Interviewer: A phenylalanine at the very end of the target chain forms part of this binding site. The target is penicillin-binding protein activator LpoB from Desulfurobacteriaceae, and the binder is a nanobody, numbered sequentially rather than by an antibody scheme.

Target: MKKLALAGLFVISMLSGCMTEVNKTPVIISENSSCAVMPFINYSETPLAGESAASIAFGVLKSKGYNVSKAFDSKEKDFDSLEIKNIERQLKTEGYTCVIGGYVNEWRYKTGIDGEPAVSVTIYVENLKTGNVISTLTVSGTSWGHKSIGVLYQELLNKEF

Starting nanobody: QVQLVESGGALVQPGGSLRLSCAASGFLSFLSVISWYRQAPGKEREWVAAISGSGTVTSYEDSVKGRFTISRDDARNTVYLQMNSLKPEDTAVYYCARSLLLKPGGPDYWGQGTQVTVSS

Designer: Every structure and binding effect here is computed, not measured. Each variant is compared with the template, meaning the best design so far.

Interviewer: The binder's Thr56, in CDR2, only grazes target Val133 and Ile134. Does glycine in its place strengthen or weaken the complex?

Designer: It strengthens the predicted complex greatly and joins the template. Gly56 itself just brushes Ile134, but binder Ser54 shifts its hydrogen bond from the target backbone at Ile134 to Thr136. Glycine's flexibility may let the loop settle better.

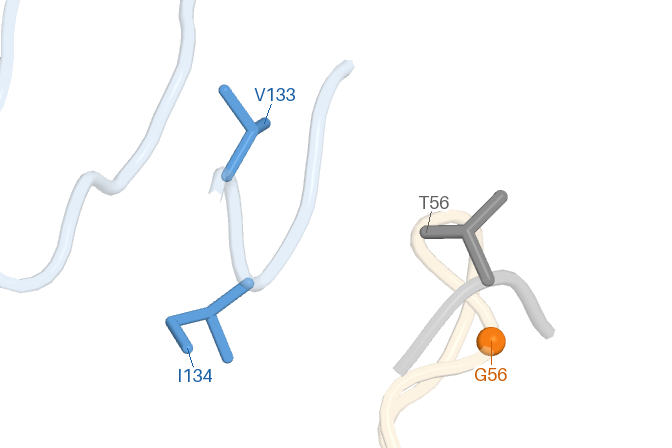
Glycine (orange) in place of the binder's Thr56 (gray), with target Val133 and Ile134 (blue). Throughout, dashed lines are the polar contacts of just the one model drawn; the text goes by what most predictions agree on, which may be fewer bonds.

Interviewer: Evaluate glutamine in place of Phe27, which rests against target Lys159 and Glu160 from CDR1: better binder, worse, or equivalent?

Designer: A far worse binder, as modelled. Glutamine hardly reaches either residue, and binder Ser29 loses its hydrogen bond to Glu160. The ring probably supplies a broad packing surface that a flexible amide cannot.

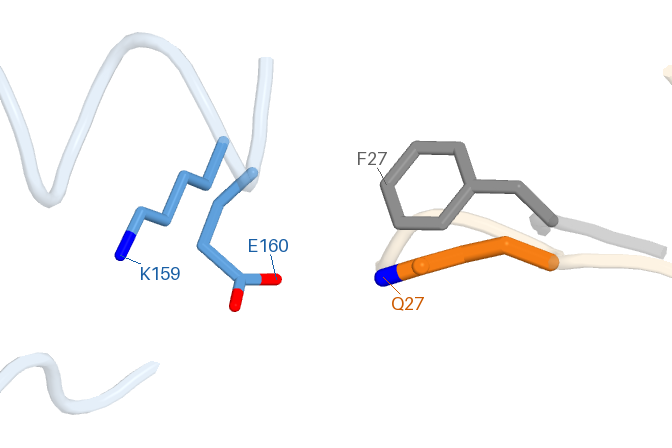
Glutamine in place of Phe27 near target Lys159 and Glu160, with the old binder laid onto the new pose.

Interviewer: CDR2's Ser54 hydrogen-bonds to target Ser135 and the backbone of Thr136. Phenylalanine in its place would impair recognition. True?

Designer: True, predicted recognition suffers badly. The new residue bonds to both through its backbone and contacts target Leu137, but that apparently cannot make up for losing a small hydroxyl side chain.

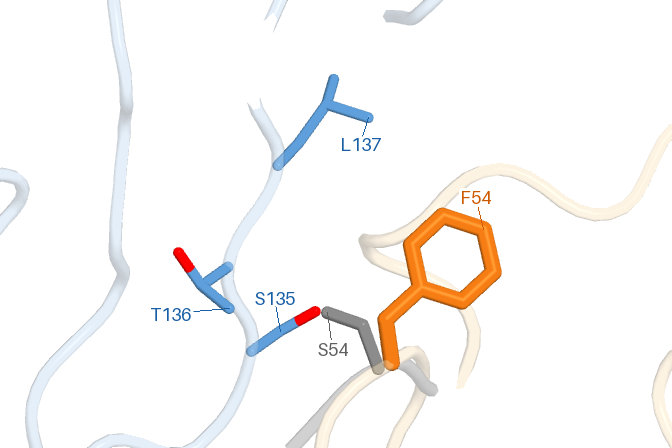
Phenylalanine in place of Ser54, with target Ser135, Thr136 and Leu137.

Interviewer: CDR1's Phe30 lies against target Thr136, Leu137 and Phe161, its backbone bonded to Ser135. What's the outcome of tryptophan there?

Designer: No meaningful shift in computed binding, so the template keeps phenylalanine. Tryptophan reaches further, to target Ile123, Val125 and Glu160, but binder Ser29 loses its hydrogen bond and binder Leu100 leaves target Tyr66. The gains and losses may cancel.

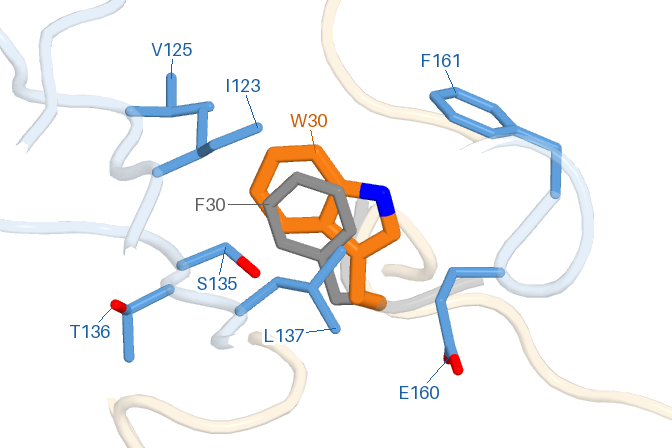
Tryptophan in place of Phe30, with target residues including Ile123, Val125, Leu137 and Phe161.

Interviewer: Gly53 in CDR2 has no steady contact with the target. Is binding enhanced by valine in its place?

Designer: Yes, predicted binding is enhanced, and Val53 is carried forward. It makes no lasting contact either, though binder Leu102 now meets target Val125. The contacts don't clearly explain the gain.

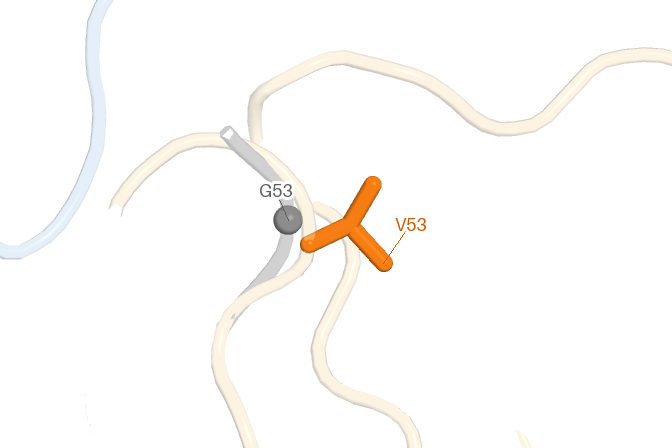
Valine in place of Gly53, with no target residue close enough to draw.

Interviewer: CDR2's Ser52 sits against target Ile134 and hydrogen-bonds to its backbone. Does threonine there strengthen or weaken the complex?

Designer: It weakens the modelled complex sharply. Threonine keeps the bond and adds contact with target Ile28, but binder Val57 loses Ile28 and binder Gly55 loses its backbone bond to Ile134. Even an extra methyl seems to crowd the loop.

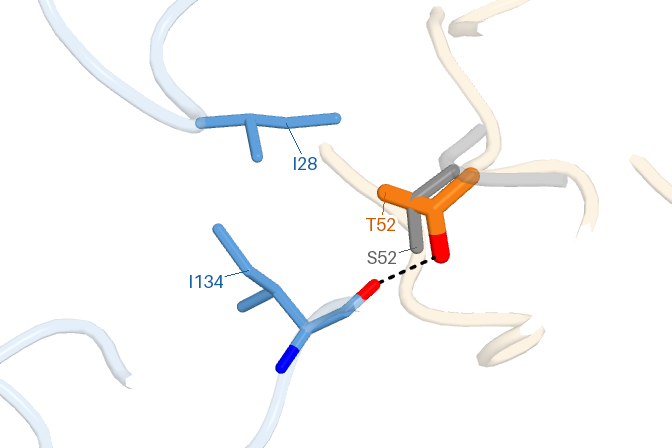
Threonine in place of Ser52, with target Ile28 and Ile134.

Interviewer: The binder's Leu100, in CDR3, leans on target Tyr66. With asparagine in its place, is the binder better, worse, or equivalent?

Designer: Worse, by prediction. Asparagine still touches Tyr66 and even hydrogen-bonds to it, yet binder Ser29, Phe30 and Leu102 each lose an interaction. A nonpolar neighbour likely suits that ring better.

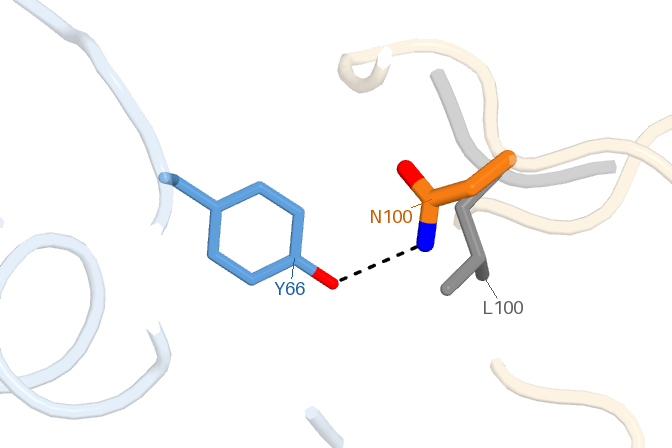
Asparagine in place of Leu100, with target Tyr66.

Interviewer: Phenylalanine in place of binder Ser52, the partner of target Ile134, would impair recognition. True?

Designer: True, the expected impairment is large. The ring contacts target Ile28 and Ile134 but cannot make the hydrogen bond, and binder Gly55 and Val57 lose the same contacts as with threonine. That again suggests a cramped position.

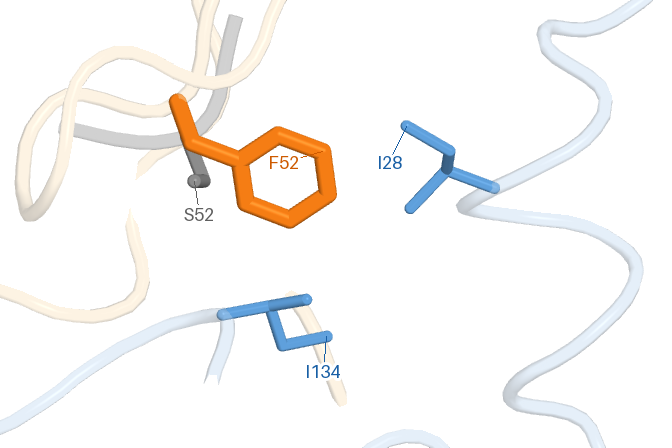
Phenylalanine in place of Ser52, with target Ile28 and Ile134.

Interviewer: Take lysine in place of CDR1's Leu31, which touches target Tyr66 and Phe161. In CDR2, add glutamate for Ser52 and threonine for Gly55, both bonded to target Ile134, and glycine for Ser59, which touches target Val27. What's the outcome?

Designer: A large predicted reduction, with no reliable pose. New charges beside nonpolar residues could be responsible, but no single replacement can be blamed.

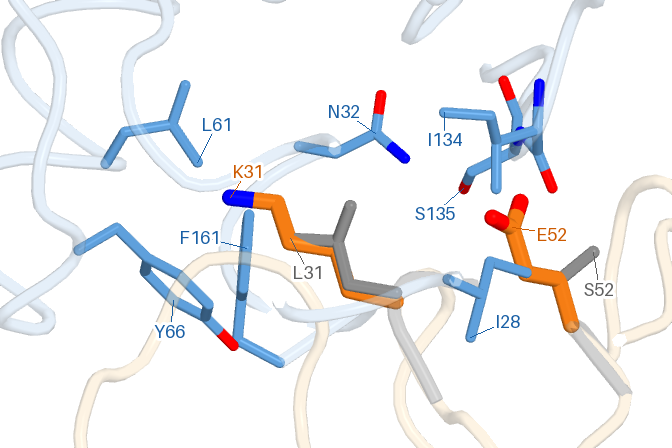
Lysine in place of Leu31 and glutamate in place of Ser52, laid onto the earlier pose near target Ile28, Tyr66, Ile134 and Phe161.

Interviewer: CDR3's Lys103 bonds to the backbone of target Lys64 and lies along Gly65 and Tyr66. Is binding enhanced by aspartate in its place?

Designer: No, computed binding is essentially unaltered, and lysine stays. Aspartate only skims target Ile29 and Tyr66, and binder Ser29 and Leu102 lose hydrogen bonds. Lysine's contacts and charge therefore appear dispensable.

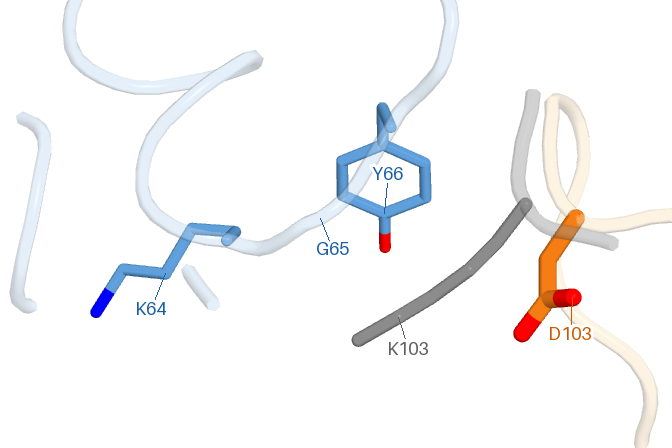
Aspartate in place of Lys103, with target Lys64, Gly65 and Tyr66.

Interviewer: CDR1's Ser29 hydrogen-bonds to the backbone of target Glu160. Does valine there strengthen or weaken the complex?

Designer: It weakens it greatly in the prediction. Valine contacts target Glu160 and Phe161, while binder Phe27 loses Glu160 and framework Arg45 loses a backbone bond to target Asn23. Other variants shed serine's bond harmlessly, so valine's branched bulk is the likelier problem.

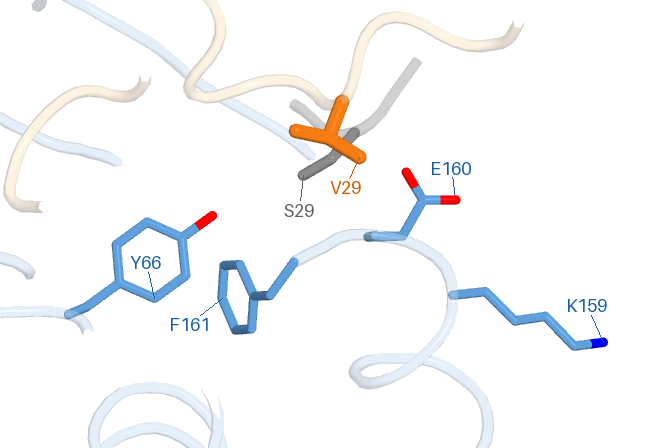
Valine in place of Ser29, with target Tyr66, Lys159, Glu160 and Phe161.

Interviewer: CDR3's Leu102 nestles among target Cys35, Tyr66, Val68, Ile100 and Val125, pairing backbones with Asn67. Evaluate tyrosine in its place: better, worse, or equivalent?

Designer: A far worse binder is predicted, and its placement is uncertain. This largely hydrophobic pocket probably cannot accommodate a long, rigid ring tipped with a hydroxyl.

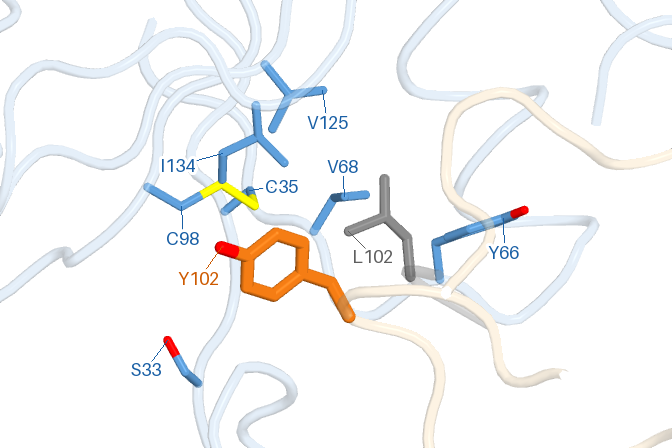
Tyrosine in place of Leu102, with target residues including Cys35, Tyr66, Val68 and Val125.

Interviewer: Binder Phe30 covers target Thr136, Leu137 and Phe161. Serine in its place would impair recognition. True?

Designer: True, modelled recognition falls steeply. Serine retains only Leu137, and binder Leu31 loses target Tyr66. This patch seems to need a large hydrophobic side chain.

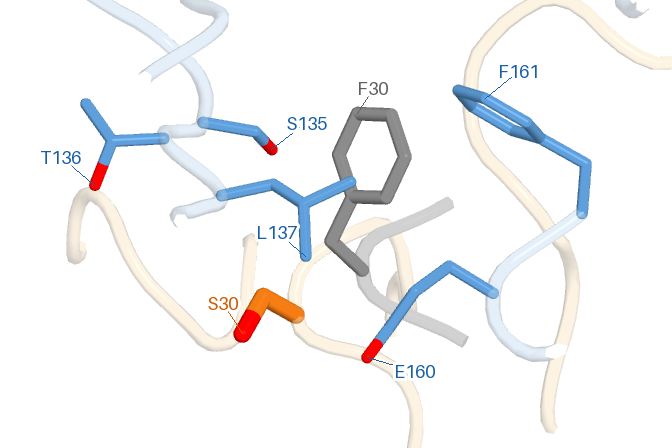
Serine in place of Phe30, with target residues including Thr136, Leu137 and Phe161.

Interviewer: What's the outcome of methionine in place of binder Leu102, in the pocket around target Cys35, Val68 and Val125?

Designer: No meaningful shift is predicted, so leucine stays. Methionine contacts target Cys35, Tyr66 and Ile100 and pairs backbones with Asn32 and Asn67. A flexible nonpolar chain of similar size apparently serves as well.

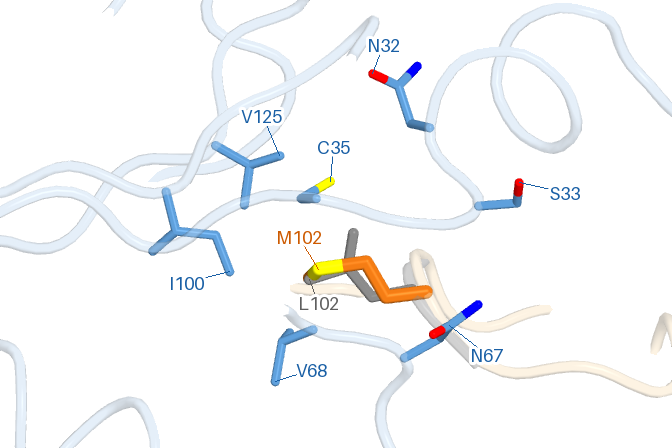
Methionine in place of Leu102, with target residues including Asn32, Cys35, Asn67 and Ile100.

Interviewer: Combine tryptophan in place of binder Phe30, on the target's Leu137 patch, with threonine for Gly55, which pairs backbones with target Ile134. Add glycines for CDR3's Ser99 and Pro104, which graze target Ile29 and Asn67 respectively. Is binding enhanced?

Designer: Yes, it is enhanced in the prediction, and all four enter the template. Trp30 extends to target Ile123, Val125 and Glu160. Thr55 lies along target Val133 through Thr136 and bonds to the backbone of Ile134. The glycines make little contact, and binder Ser29 trades its hydrogen bond for contact with target Phe161. Broader packing may help, but tryptophan alone is neutral, and the credit belongs to the set.

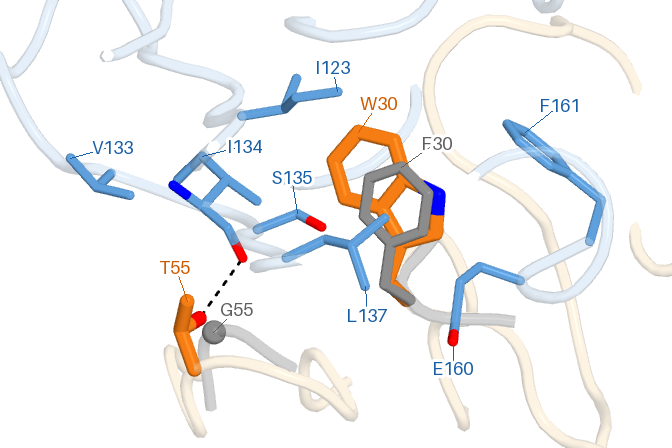
Tryptophan in place of Phe30 and threonine in place of Gly55, with target residues including Ile123, Ile134, Leu137 and Phe161.

Interviewer: Now take phenylalanine in place of both binder Trp30, on that patch, and Leu102, in its pocket. Add glycine for Ser54 and serine for Thr55, both along the target strand around Ser135. Does that strengthen or weaken the complex?

Designer: It weakens the computed complex severely, leaving no trustworthy pose. A ring at binder position 102 is suspect, given the tyrosine result, but the effects cannot be separated.

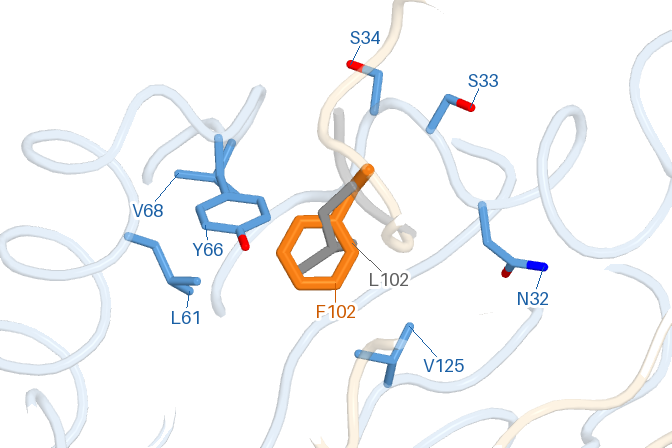
Phenylalanine in place of Leu102, laid onto the earlier pose near target Leu61, Tyr66, Val68 and Val125.

Interviewer: Binder Leu102 currently contacts target Cys35, Tyr66, Ile100 and Val125. Is glutamine in its place better, worse, or equivalent?

Designer: Far worse for predicted binding, with no dependable placement. Glutamine is close to methionine in size, so the likely cost is burying a polar amide.

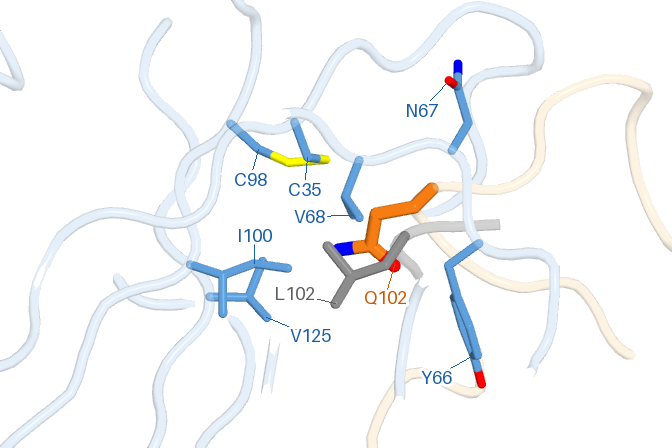
Glutamine in place of Leu102, with target residues including Cys35, Tyr66, Ile100 and Val125.

Interviewer: In CDR1, put tyrosines in place of Ser29, which touches target Phe161, and Ser35, which brushes target Pro26. Add asparagine for Ser54 and tryptophan for Thr55, both bonded to the target strand. Recognition would be impaired. True?

Designer: True, it is predicted to be heavily impaired, and no clear pose emerges. Every replacement adds bulk, so crowding is plausible, though its location is unknown.

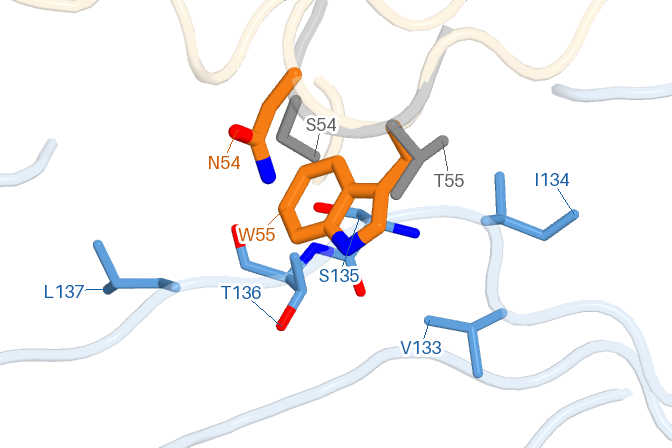
Tryptophan in place of Thr55 and asparagine in place of Ser54, laid onto the earlier pose near target Val133 through Leu137.

Interviewer: Which design ranks best overall?

Designer: The one carrying Trp30, Val53, Thr55, Gly56, Gly99 and Gly104. Its predicted binding is far better than the starting nanobody's, and its interface is modelled with confidence.

Its sequence: QVQLVESGGALVQPGGSLRLSCAASGFLSWLSVISWYRQAPGKEREWVAAISVSTGVTSYEDSVKGRFTISRDDARNTVYLQMNSLKPEDTAVYYCARGLLLKGGGPDYWGQGTQVTVSS

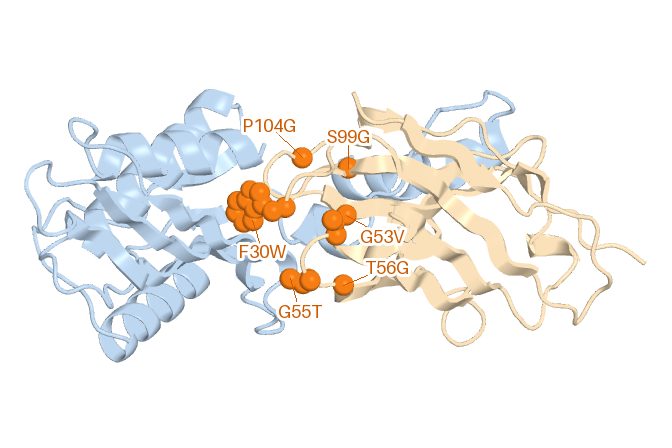
The whole final complex, with the target pale blue, the binder pale orange and side chains that differ from the start as orange spheres.

Interviewer: So what does this target want from a binder?

Designer: The predictions favor two hydrophobic anchors. One is phenylalanine or tryptophan at binder position 30, against target Leu137 and Phe161. The other is leucine or methionine at 102, in the pocket lined by target Cys35, Tyr66 and Ile100. Binder Phe27 supports them at the target's C-terminus, as does binder Leu100 on target Tyr66.

In CDR2, they favor serines at 52 and 54, hydrogen-bonding to the target strand from Ile134 to Thr136, with valine at 53 and glycine at 56 perhaps shaping the loop. Threonine at 55 is supported only in combination, and CDR3's position 103 tolerates a charge reversal.

They argue against extra bulk at binder positions 29, 52 and 54, polar replacements at 27, 30, 100 and 102, and probably any aromatic ring at 102.